A lysine stands among the mostly nonpolar side chains of one helix in the target, a DUF7793 domain-containing protein from an unclassified Marinomonas. This helix and the neighbouring loops form the site for a 92-residue minibinder. Every structure and binding effect here is computed by a prediction model, and none is measured.

Target: MFLDDLPFGLFMEIEPNIMEVIINEGVQISRQQIEQMEQGLLQKYQDHPYSLLINRKNAYSHEHDALSRVAELKNVEAMAIIAYTDATAIAAKMHLLYSNNIQIFTDKASALNWLKQNQ

Starting binder: MKKKKKKYSKKVLRFLVVVVIKGLKYAIKIVEKKLKKNPGDKKNKILLEILKSFLKKLEAPGDEEGKEKAMQDLINQNPSFIEFIISLVAKR

This is the structural model for those sequences.
């Protein structure tokens, strides 16, 4: 599955090995959708590590088992999540229950700088 | 995929604010008790921070409309967690 074929979000490599992800408004991400995203990421990056910049411009949520599946994504060095509201920041903090390579930011520049330091 | 953002009535949101605040306070007490027994439990430390953040978001507005908006915002991004919190109030 190619990343451009995924209808629930936009995927754009904004720096070498750093993929920006913007999920569409109102999506409830399923475990299967995370698996589809992983297939696209592995197709693009193969066995090379990459990082994710999750830009939460839109309000979206996760199904019960989707958060744990995000933590199992192969070859992810780091994940920066940009949260612009308190409700979004709370939703992003849920990821911390499952993973240690995640940090939450309030602006894109800080998130991107952190990702570059982890390369 | 076009999202069907569910808008709850003011009556439903007022009920949810009351129930969810009760559930959050109960859950916070449980997690604080667990942390007193095991202060190094990282998962429970993170969970406590999350629970307190939810409670702060719901209690910070000074009026009913602000609380209703906060509840709607939280449901939009955390529906499964809110359902879990509600279930804690239903248990006795």
């Amino acid at each position: 599955m190619f990343l451009d074929d995924l209808p629930f979000g936009l995927f754009m490599e904004i720096e070498p090995n750093i993929m920006e992800v913007i999920i569409n408004e109102g999506v409830q991400i399923s475990r299967q959708q995370i698996e589809q995203m992983e297939q696209g990421l592995l197709q693009k990056y193969q066995d090379h590590p990459y990082s994710l910049l999750i830009n939460r411009k839109n309000a979206y949520s996760h199904e019960h088992d989707a958060l744990s599946r995000v933590a199992e994504l192969k070859n992810v060095e780091a994940m920066a999540i940009i949260a612009y509201t308190d409700a979004t920041a709370i939703a992003a903090k849920m990821h911390l229950l499952y993973s240690n390579n995640i940090q939450i930011f309030t602006d894109k520049a800080s998130a991107l700088n952190w990702l570059k330091q982890n390369q | 995929m076009k999202k069907k953002k569910k808008k709850y009535s003011k009556k439903v949101l007022r009920f949810l604010v009351v129930v969810v605040i009760k559930g959050l306070k109960y859950a916070i007490k449980i997690v604080e008790k667990k942390l007193k027994k095991n202060p190094g439990d990282k998962k429970n430390k993170i969970l406590l921070e999350i629970l307190k953040s939810f409670l702060k978001k719901l209690e910070a507005p000074g009026d009913e409309e602000g609380k209703e908006k906060a509840m709607q915002d939280l449901i939009n991004q955390n529906p499964s967690f809110i359902e879990f919190i509600i279930s804690l109030v239903a248990k006795r």

Mutations are always in the binder, and each variant is built on the running best and compared with it.

## Variant 1

Problem: What does p.Ser53Ala+p.Gln77His do in the second and third helices?

Solution: The variant is predicted to bind far worse. Alanine still meets the target's Ile90 but cannot keep serine's hydrogen bond to Lys93. Histidine lies against the target's Ala59, Ala87 and Thr88 without glutamine's hydrogen bonds to Arg56 and Thr88. The binder's Glu49 also loses its salt bridge to Lys93. These polar losses probably matter, though neither mutation is isolated.

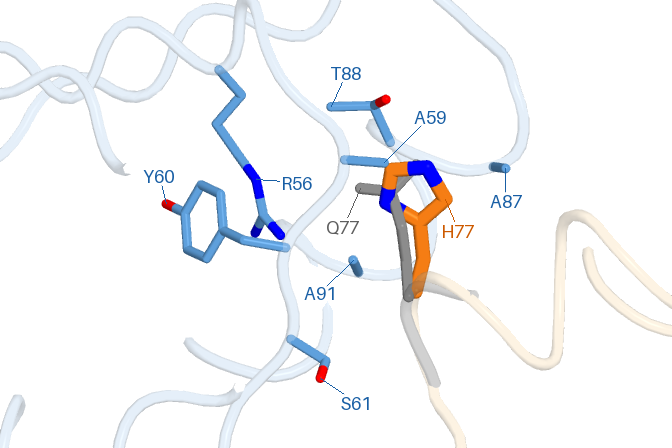
The p.Gln77His site, old side chain in gray and new in orange, with the target's Arg56, Ala59 and Thr88 in blue. In every panel, a dashed line is a polar contact in that particular model; some don't hold up in repeat predictions, and the text doesn't count them.

## Variant 2

Problem: How does p.Lys43Pro+p.Leu47Lys+p.Leu74Val fare?

Solution: It ranks far lower, with no reliable placement on the target. Lys43 and Leu47 originally graze the target's Leu97, while Leu74 rests on its Ala87. Proline may disturb the second helix, and lysine brings charge near a nonpolar patch, but the cause is unresolved.

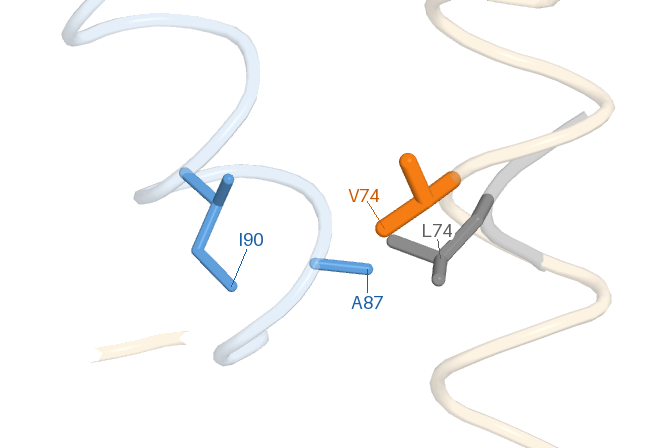
The p.Leu74Val site beside the target's Ala87 and Ile90.

## Variant 3

Problem: What follows from p.Lys3Glu+p.Ile46Phe+p.Asn76Asp?

Solution: Predicted binding is much weaker, and the model cannot settle on a complex. Of the original residues, only Ile46 in the second helix makes firm contact, against the target's Leu96 and Leu97. A rigid ring may fit poorly there, although the charge changes could contribute.

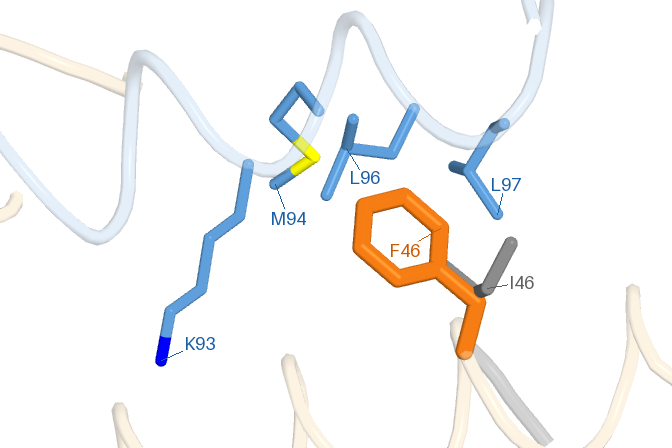
The p.Ile46Phe variant laid onto the earlier pose, near the target's Leu96 and Leu97.

## Variant 4

Problem: What does p.Gln77Asn do alone?

Solution: It is predicted to bind worse. Asparagine keeps the amide but is one carbon shorter. It sits against the target's Ala87 and Thr88, giving up contact with Ala59 and the hydrogen bonds to Arg56 and Thr88. Reach seems to matter in this background.

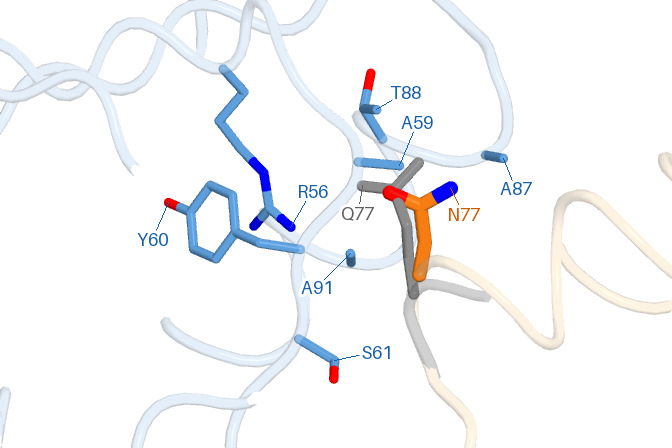
The p.Gln77Asn site with the target's Arg56, Ala87 and Thr88.

## Variant 5

Problem: How does p.Asn78Ser, in the loop after the third helix, compare?

Solution: This variant ranks lower. Asparagine rests on the target's Ala91, which the smaller serine only brushes. The binder's Gln77 gains contact with Ala87 and its Ser80 hydrogen bonds to the target's Gln28, apparently without making up for the looser fit.

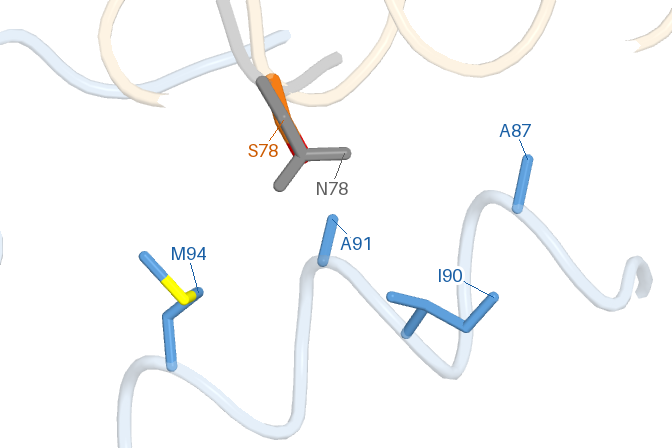
The p.Asn78Ser site near the target's Ala91 and Met94.

## Variant 6

Problem: What comes of p.Lys3Phe+p.Ile46Glu+p.Phe54Leu?

Solution: The design is predicted to bind far more weakly, and its position is uncertain. Glutamate puts a charge where isoleucine covered the target's Leu96 and Leu97, and leucine replaces a ring that lay on its Ile90 and Met94. Either could spoil the nonpolar fit. Lys3 had no stable contact to lose.

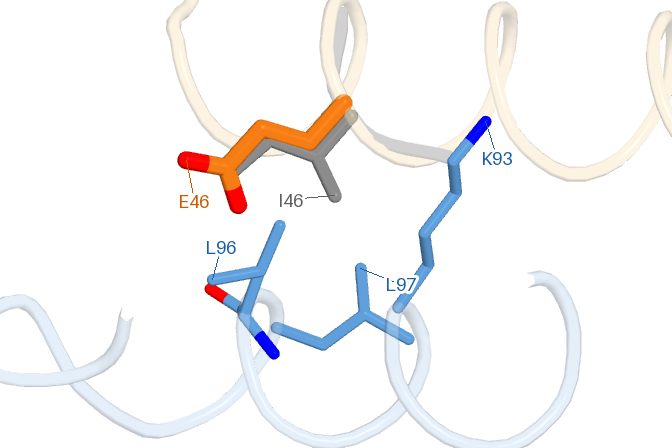
The p.Ile46Glu variant laid onto the earlier pose, with the target's Lys93, Leu96 and Leu97.

## Variant 7

Problem: Where does p.Lys3Gln+p.Lys43Leu+p.Glu49Tyr rank?

Solution: It ranks much lower, with no dependable docking. Tyrosine cannot replace the salt bridge from Glu49 to the target's Lys93. That is a plausible cause, since the replaced lysines make little or no contact, but it is not tested separately.

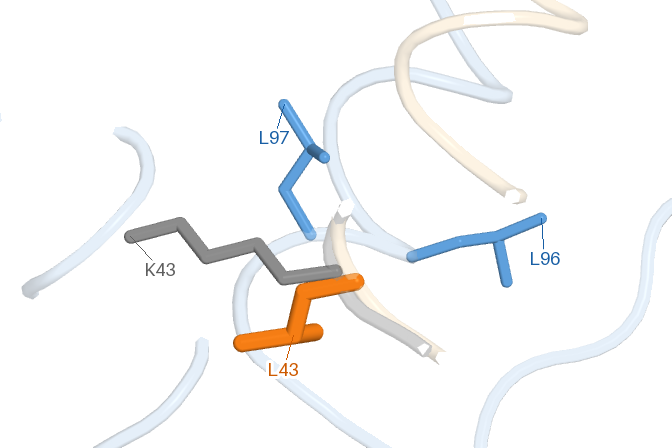
The p.Lys43Leu variant laid onto the earlier pose, beside the target's Leu96 and Leu97.

## Variant 8

Problem: What happens with p.Pro79Asn at the start of the fourth helix?

Solution: The variant is predicted to bind better and becomes the running best. Proline presses on the target's Ser61, whereas asparagine only skims Ser61 and Gln28. The binder's neighbouring Ser80 gains a hydrogen bond to the backbone of the target's His62. Removing proline's constraint may let this segment settle against the loop.

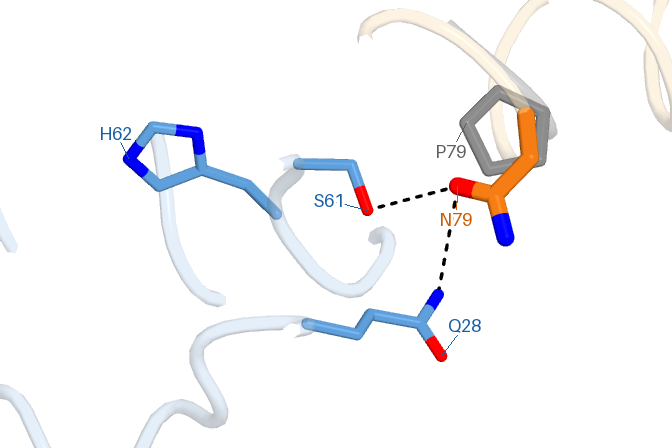
The p.Pro79Asn site with the target's Gln28, Ser61 and His62.

## Variant 9

Problem: What is the effect of p.Ser53Asp+p.Ser80Ala?

Solution: Tighter binding is predicted, and both mutations join the running best. Aspartate keeps serine's contact with the target's Ile90 and adds a salt bridge to Lys93. Alanine surrenders the hydrogen bonds to the target's Gln28 and His62 backbone, leaving light contact. The new charge pair is the likelier benefit, though the two changes are not separated.

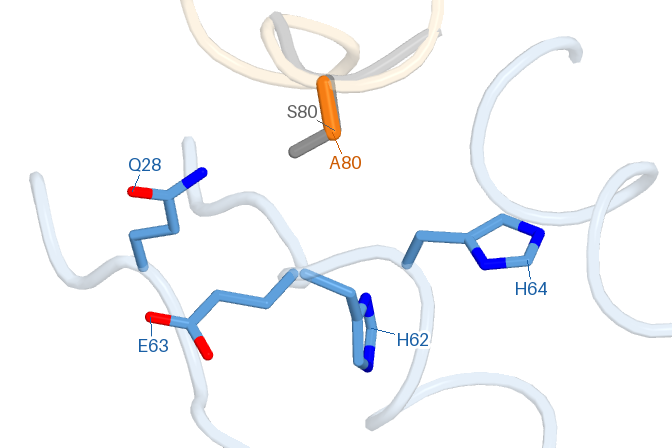
The p.Ser80Ala site near the target's Gln28, His62 and His64.

## Variant 10

Problem: How does p.Ile46Tyr fare alone?

Solution: It is predicted to bind far worse, and no convincing complex emerges. This time the loss belongs to one position. Isoleucine's compact, branched shape appears to suit the target's Leu96 and Leu97 much better than a large ring bearing a hydroxyl.

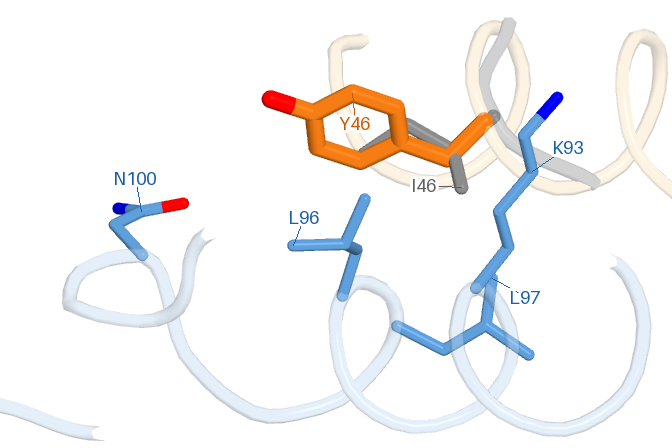
The p.Ile46Tyr site beside the target's Leu96 and Leu97.

## Variant 11

Problem: What does p.Lys5Val do in the N-terminal tail?

Solution: The ranking hardly moves, so the running best stays. Valine drops lysine's salt bridge to the target's Glu25 and grazes Gly26, Gln28 and Ser61. The binder's Lys3 gains a backbone-to-backbone hydrogen bond with Gln28. The tail seems able to trade one arrangement for another.

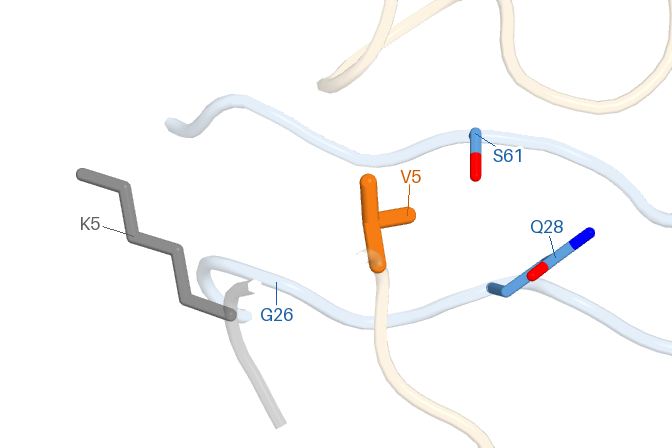
The p.Lys5Val site, old binder laid onto the new pose, with the target's Gly26, Gln28 and Ser61.

## Variant 12

Problem: How does p.Lys2Gln+p.Glu49Asp+p.Gln77Asn compare?

Solution: Predicted binding is about the same, and nothing is kept. Gln2 hydrogen bonds to the target's Gln33, and Asp49 preserves the salt bridge to Lys93. Asn77 again lacks glutamine's hydrogen bonds. Elsewhere the binder's Lys4 meets the target's Gln28, while its Phe54 leaves Met94. Gains and losses may cancel.

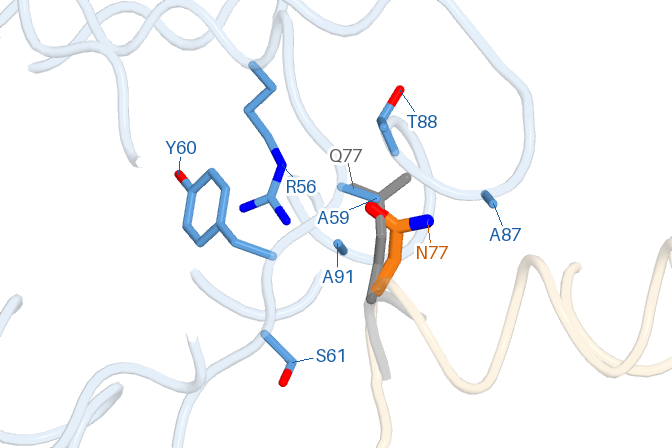
The p.Gln77Asn site among the target's Ala59, Ala87 and Thr88.

## Variant 13

Problem: What results from p.Lys2Gln+p.Lys4Met?

Solution: The pair ranks level with the running best and is set aside. Both lysines only brush the target near Gly26. Gln2 now leans on the target's Gln28, while Met4 finds no lasting partner. These tail charges appear dispensable.

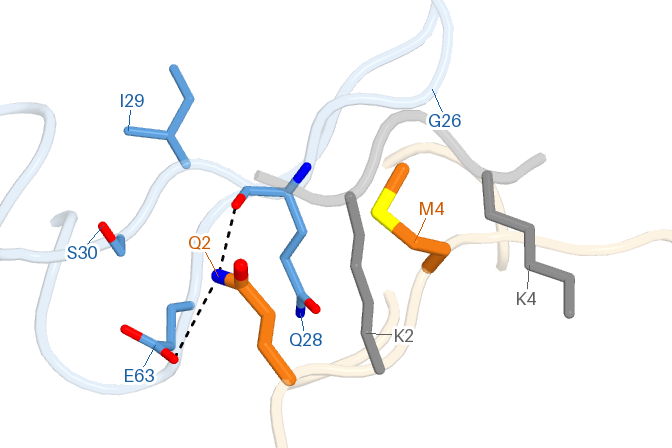
The p.Lys2Gln+p.Lys4Met sites, old binder laid onto the new pose, near the target's Gly26 and Gln28.

## Variant 14

Problem: What does p.Ile46Val+p.Lys57Val+p.Asn78Phe do?

Solution: It is predicted to bind much more weakly. Val46 still meets the target's Leu96 and Leu97, and Val57 keeps Asp86 while swapping Ala87 for Ile90, though it offers the aspartate no opposite charge. Phe78 spreads from the target's Ala91 onto Ile90 and Met94, and the binder's Phe54 loses Met94. The new ring may crowd the old one, but no single cause is established.

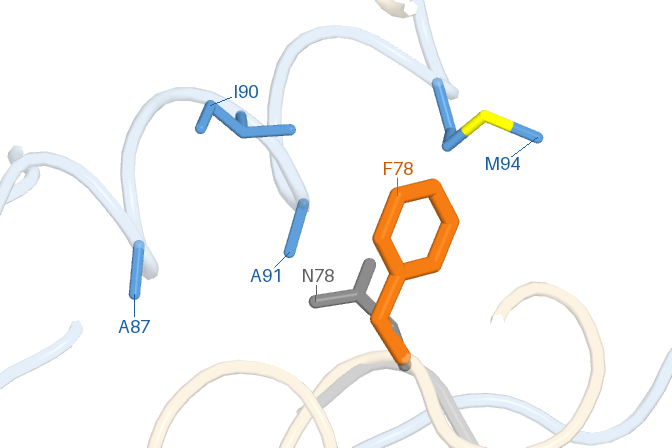
The p.Asn78Phe site with the target's Ile90, Ala91 and Met94.

## Variant 15

Problem: How does p.Asn76Leu+p.Asn78Asp+p.Phe81Gly fare?

Solution: It ranks far lower. Leu76 stays peripheral, and Asp78 gains a salt bridge to the target's Arg56 and hydrogen bonds to His62. Glycine, however, removes the fourth helix's ring from the target's Met94, which the binder's Phe54 also leaves. Other contacts shift too, and Lys5 loses the target's Glu25. Uncovering Met94 and loosening the helix may outweigh the polar gains.

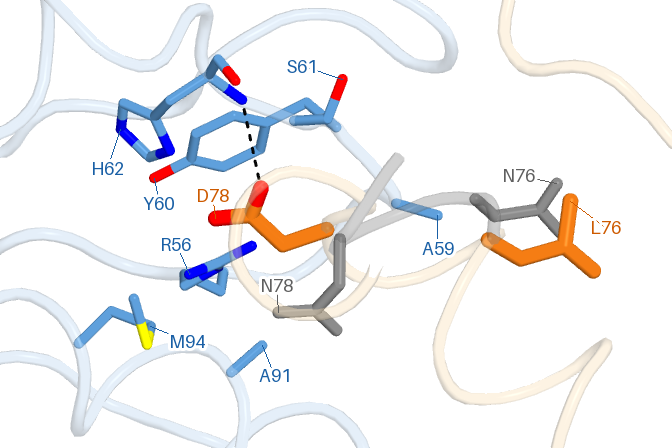
The p.Asn76Leu+p.Asn78Asp sites with the target's Arg56, Ser61 and His62.

## Variant 16

Problem: What comes of p.Lys2Gln+p.Phe54Met+p.Gln77Asn?

Solution: The combination is predicted to bind more tightly and becomes the running best. Gln2 settles against the target's Phe8 and Val27, and Met54 keeps Ile90 but releases Met94. Asn77 lies on the target's Ala59, Ala87 and Thr88 without glutamine's hydrogen bonds, while the binder's Leu74 leaves Ala87. Variant 12 shares the mutations at 2 and 77 without a gain, which hints that flexible methionine helps. It also differs at 49, however, and the contacts offer no clear explanation.

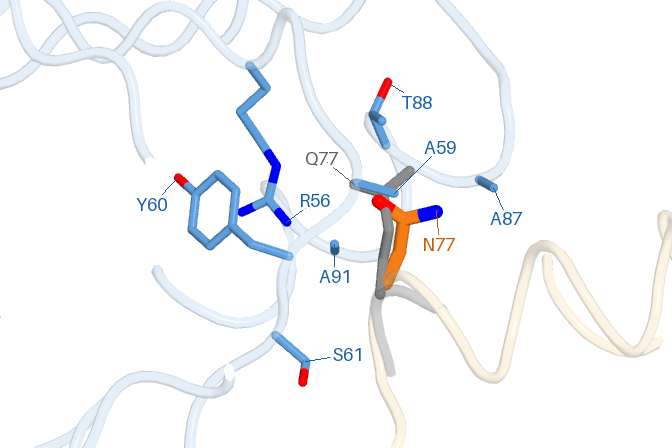
The p.Gln77Asn site beside the target's Arg56, Ala59, Ala87 and Thr88.

## Variant 17

Problem: Where does p.Lys4Met+p.Glu49Asp+p.Asn76Asp rank?

Solution: Its rank is essentially unchanged, and the running best stands. Asp49 fits less closely against the target's Lys93 but retains the salt bridge, suggesting that charge matters more than length. Met4 and Asp76 graze the same target loops as their predecessors.

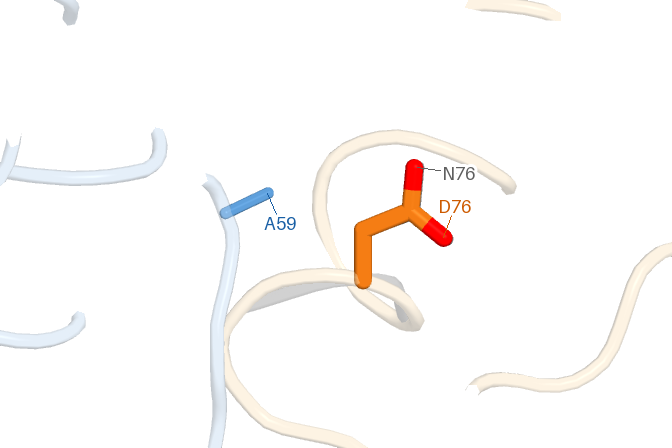
The p.Asn76Asp site near the target's Ala59.

## Variant 18

Problem: What is the effect of p.Ile46Met+p.Met54Val?

Solution: Far weaker binding is predicted. Met46 still meets the target's Leu96 and Leu97, and Val54 its Ile90. The binder's Asp53 and Lys57 slip off Ile90 and Ala87 respectively, while its Asn78 gains hydrogen bonds to the target's backbone. The contacts do not explain so large a drop, though altered side-chain shapes may seat the second helix less well.

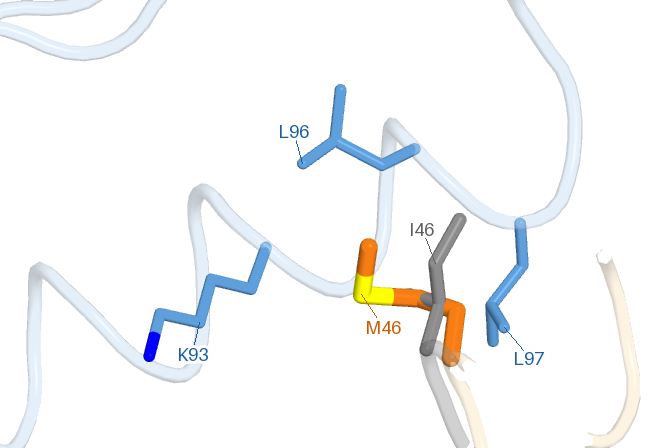
The p.Ile46Met site with the target's Lys93, Leu96 and Leu97.

## Variant 19

Problem: What does p.Lys4Met do alone?

Solution: Predicted binding scarcely changes, and the mutation is not kept. Methionine brushes the target's Gly26 just as lysine does, and the binder's Lys5 moves against that glycine. Position 4 seems too peripheral for this swap to count.

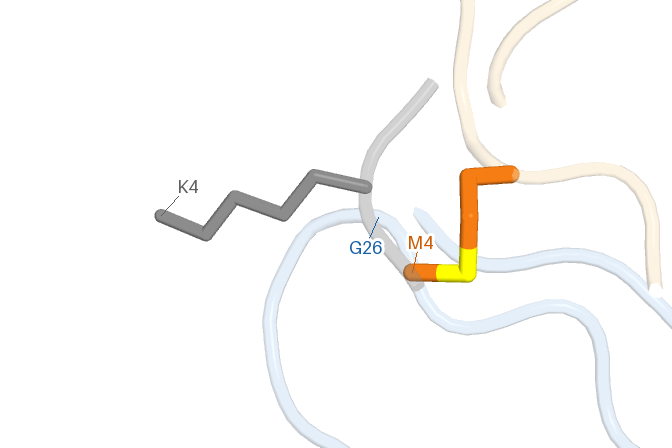
The p.Lys4Met site, old binder laid onto the new pose, beside the target's Gly26.

## The overall best

Variant 16 is the best design, carrying p.Lys2Gln+p.Ser53Asp+p.Phe54Met+p.Gln77Asn+p.Pro79Asn+p.Ser80Ala. It is predicted to bind far better than the start, with a confidently modelled interface.

Final binder: MQKKKKKYSKKVLRFLVVVVIKGLKYAIKIVEKKLKKNPGDKKNKILLEILKDMLKKLEAPGDEEGKEKAMQDLINNNNAFIEFIISLVAKR

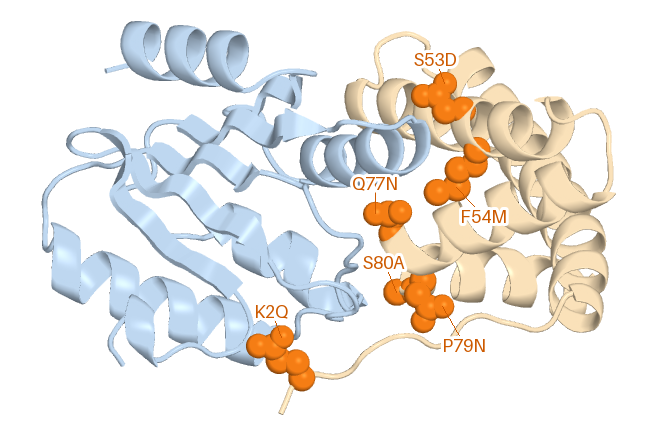
The whole final complex, target in pale blue and binder in pale orange, with side chains that differ from the start as orange spheres.

## What this target wants

The predictions favor nonpolar cover along the target's helix from Ile90 to Leu97. The binder supplies it through Ile46 on Leu96 and Leu97, Ile50 on Lys93, Met94 and Leu97, Met54 on Ile90, and Phe81 on Met94. Every variant replacing Ile46 ranks far lower, though only tyrosine is tested alone.

They also favor acidic side chains at binder positions 49 and 53, flanking the target's Lys93, with either glutamate or aspartate serving at 49. In the best design, the binder's Lys57 pairs with the target's Asp86.

Farther along the binder, asparagine is preferred to serine at 78, over the target's Ala91, and to proline at 79. Position 77 suits an amide, with the preferred length apparently depending on the other mutations. The tail tolerates several substitutions.

The predictions argue against replacing Ile46, removing the acid at 49 or stripping the ring from 81, although the last two warnings rest on combined mutations. Extra contacts elsewhere do not reliably compensate for disturbing this core.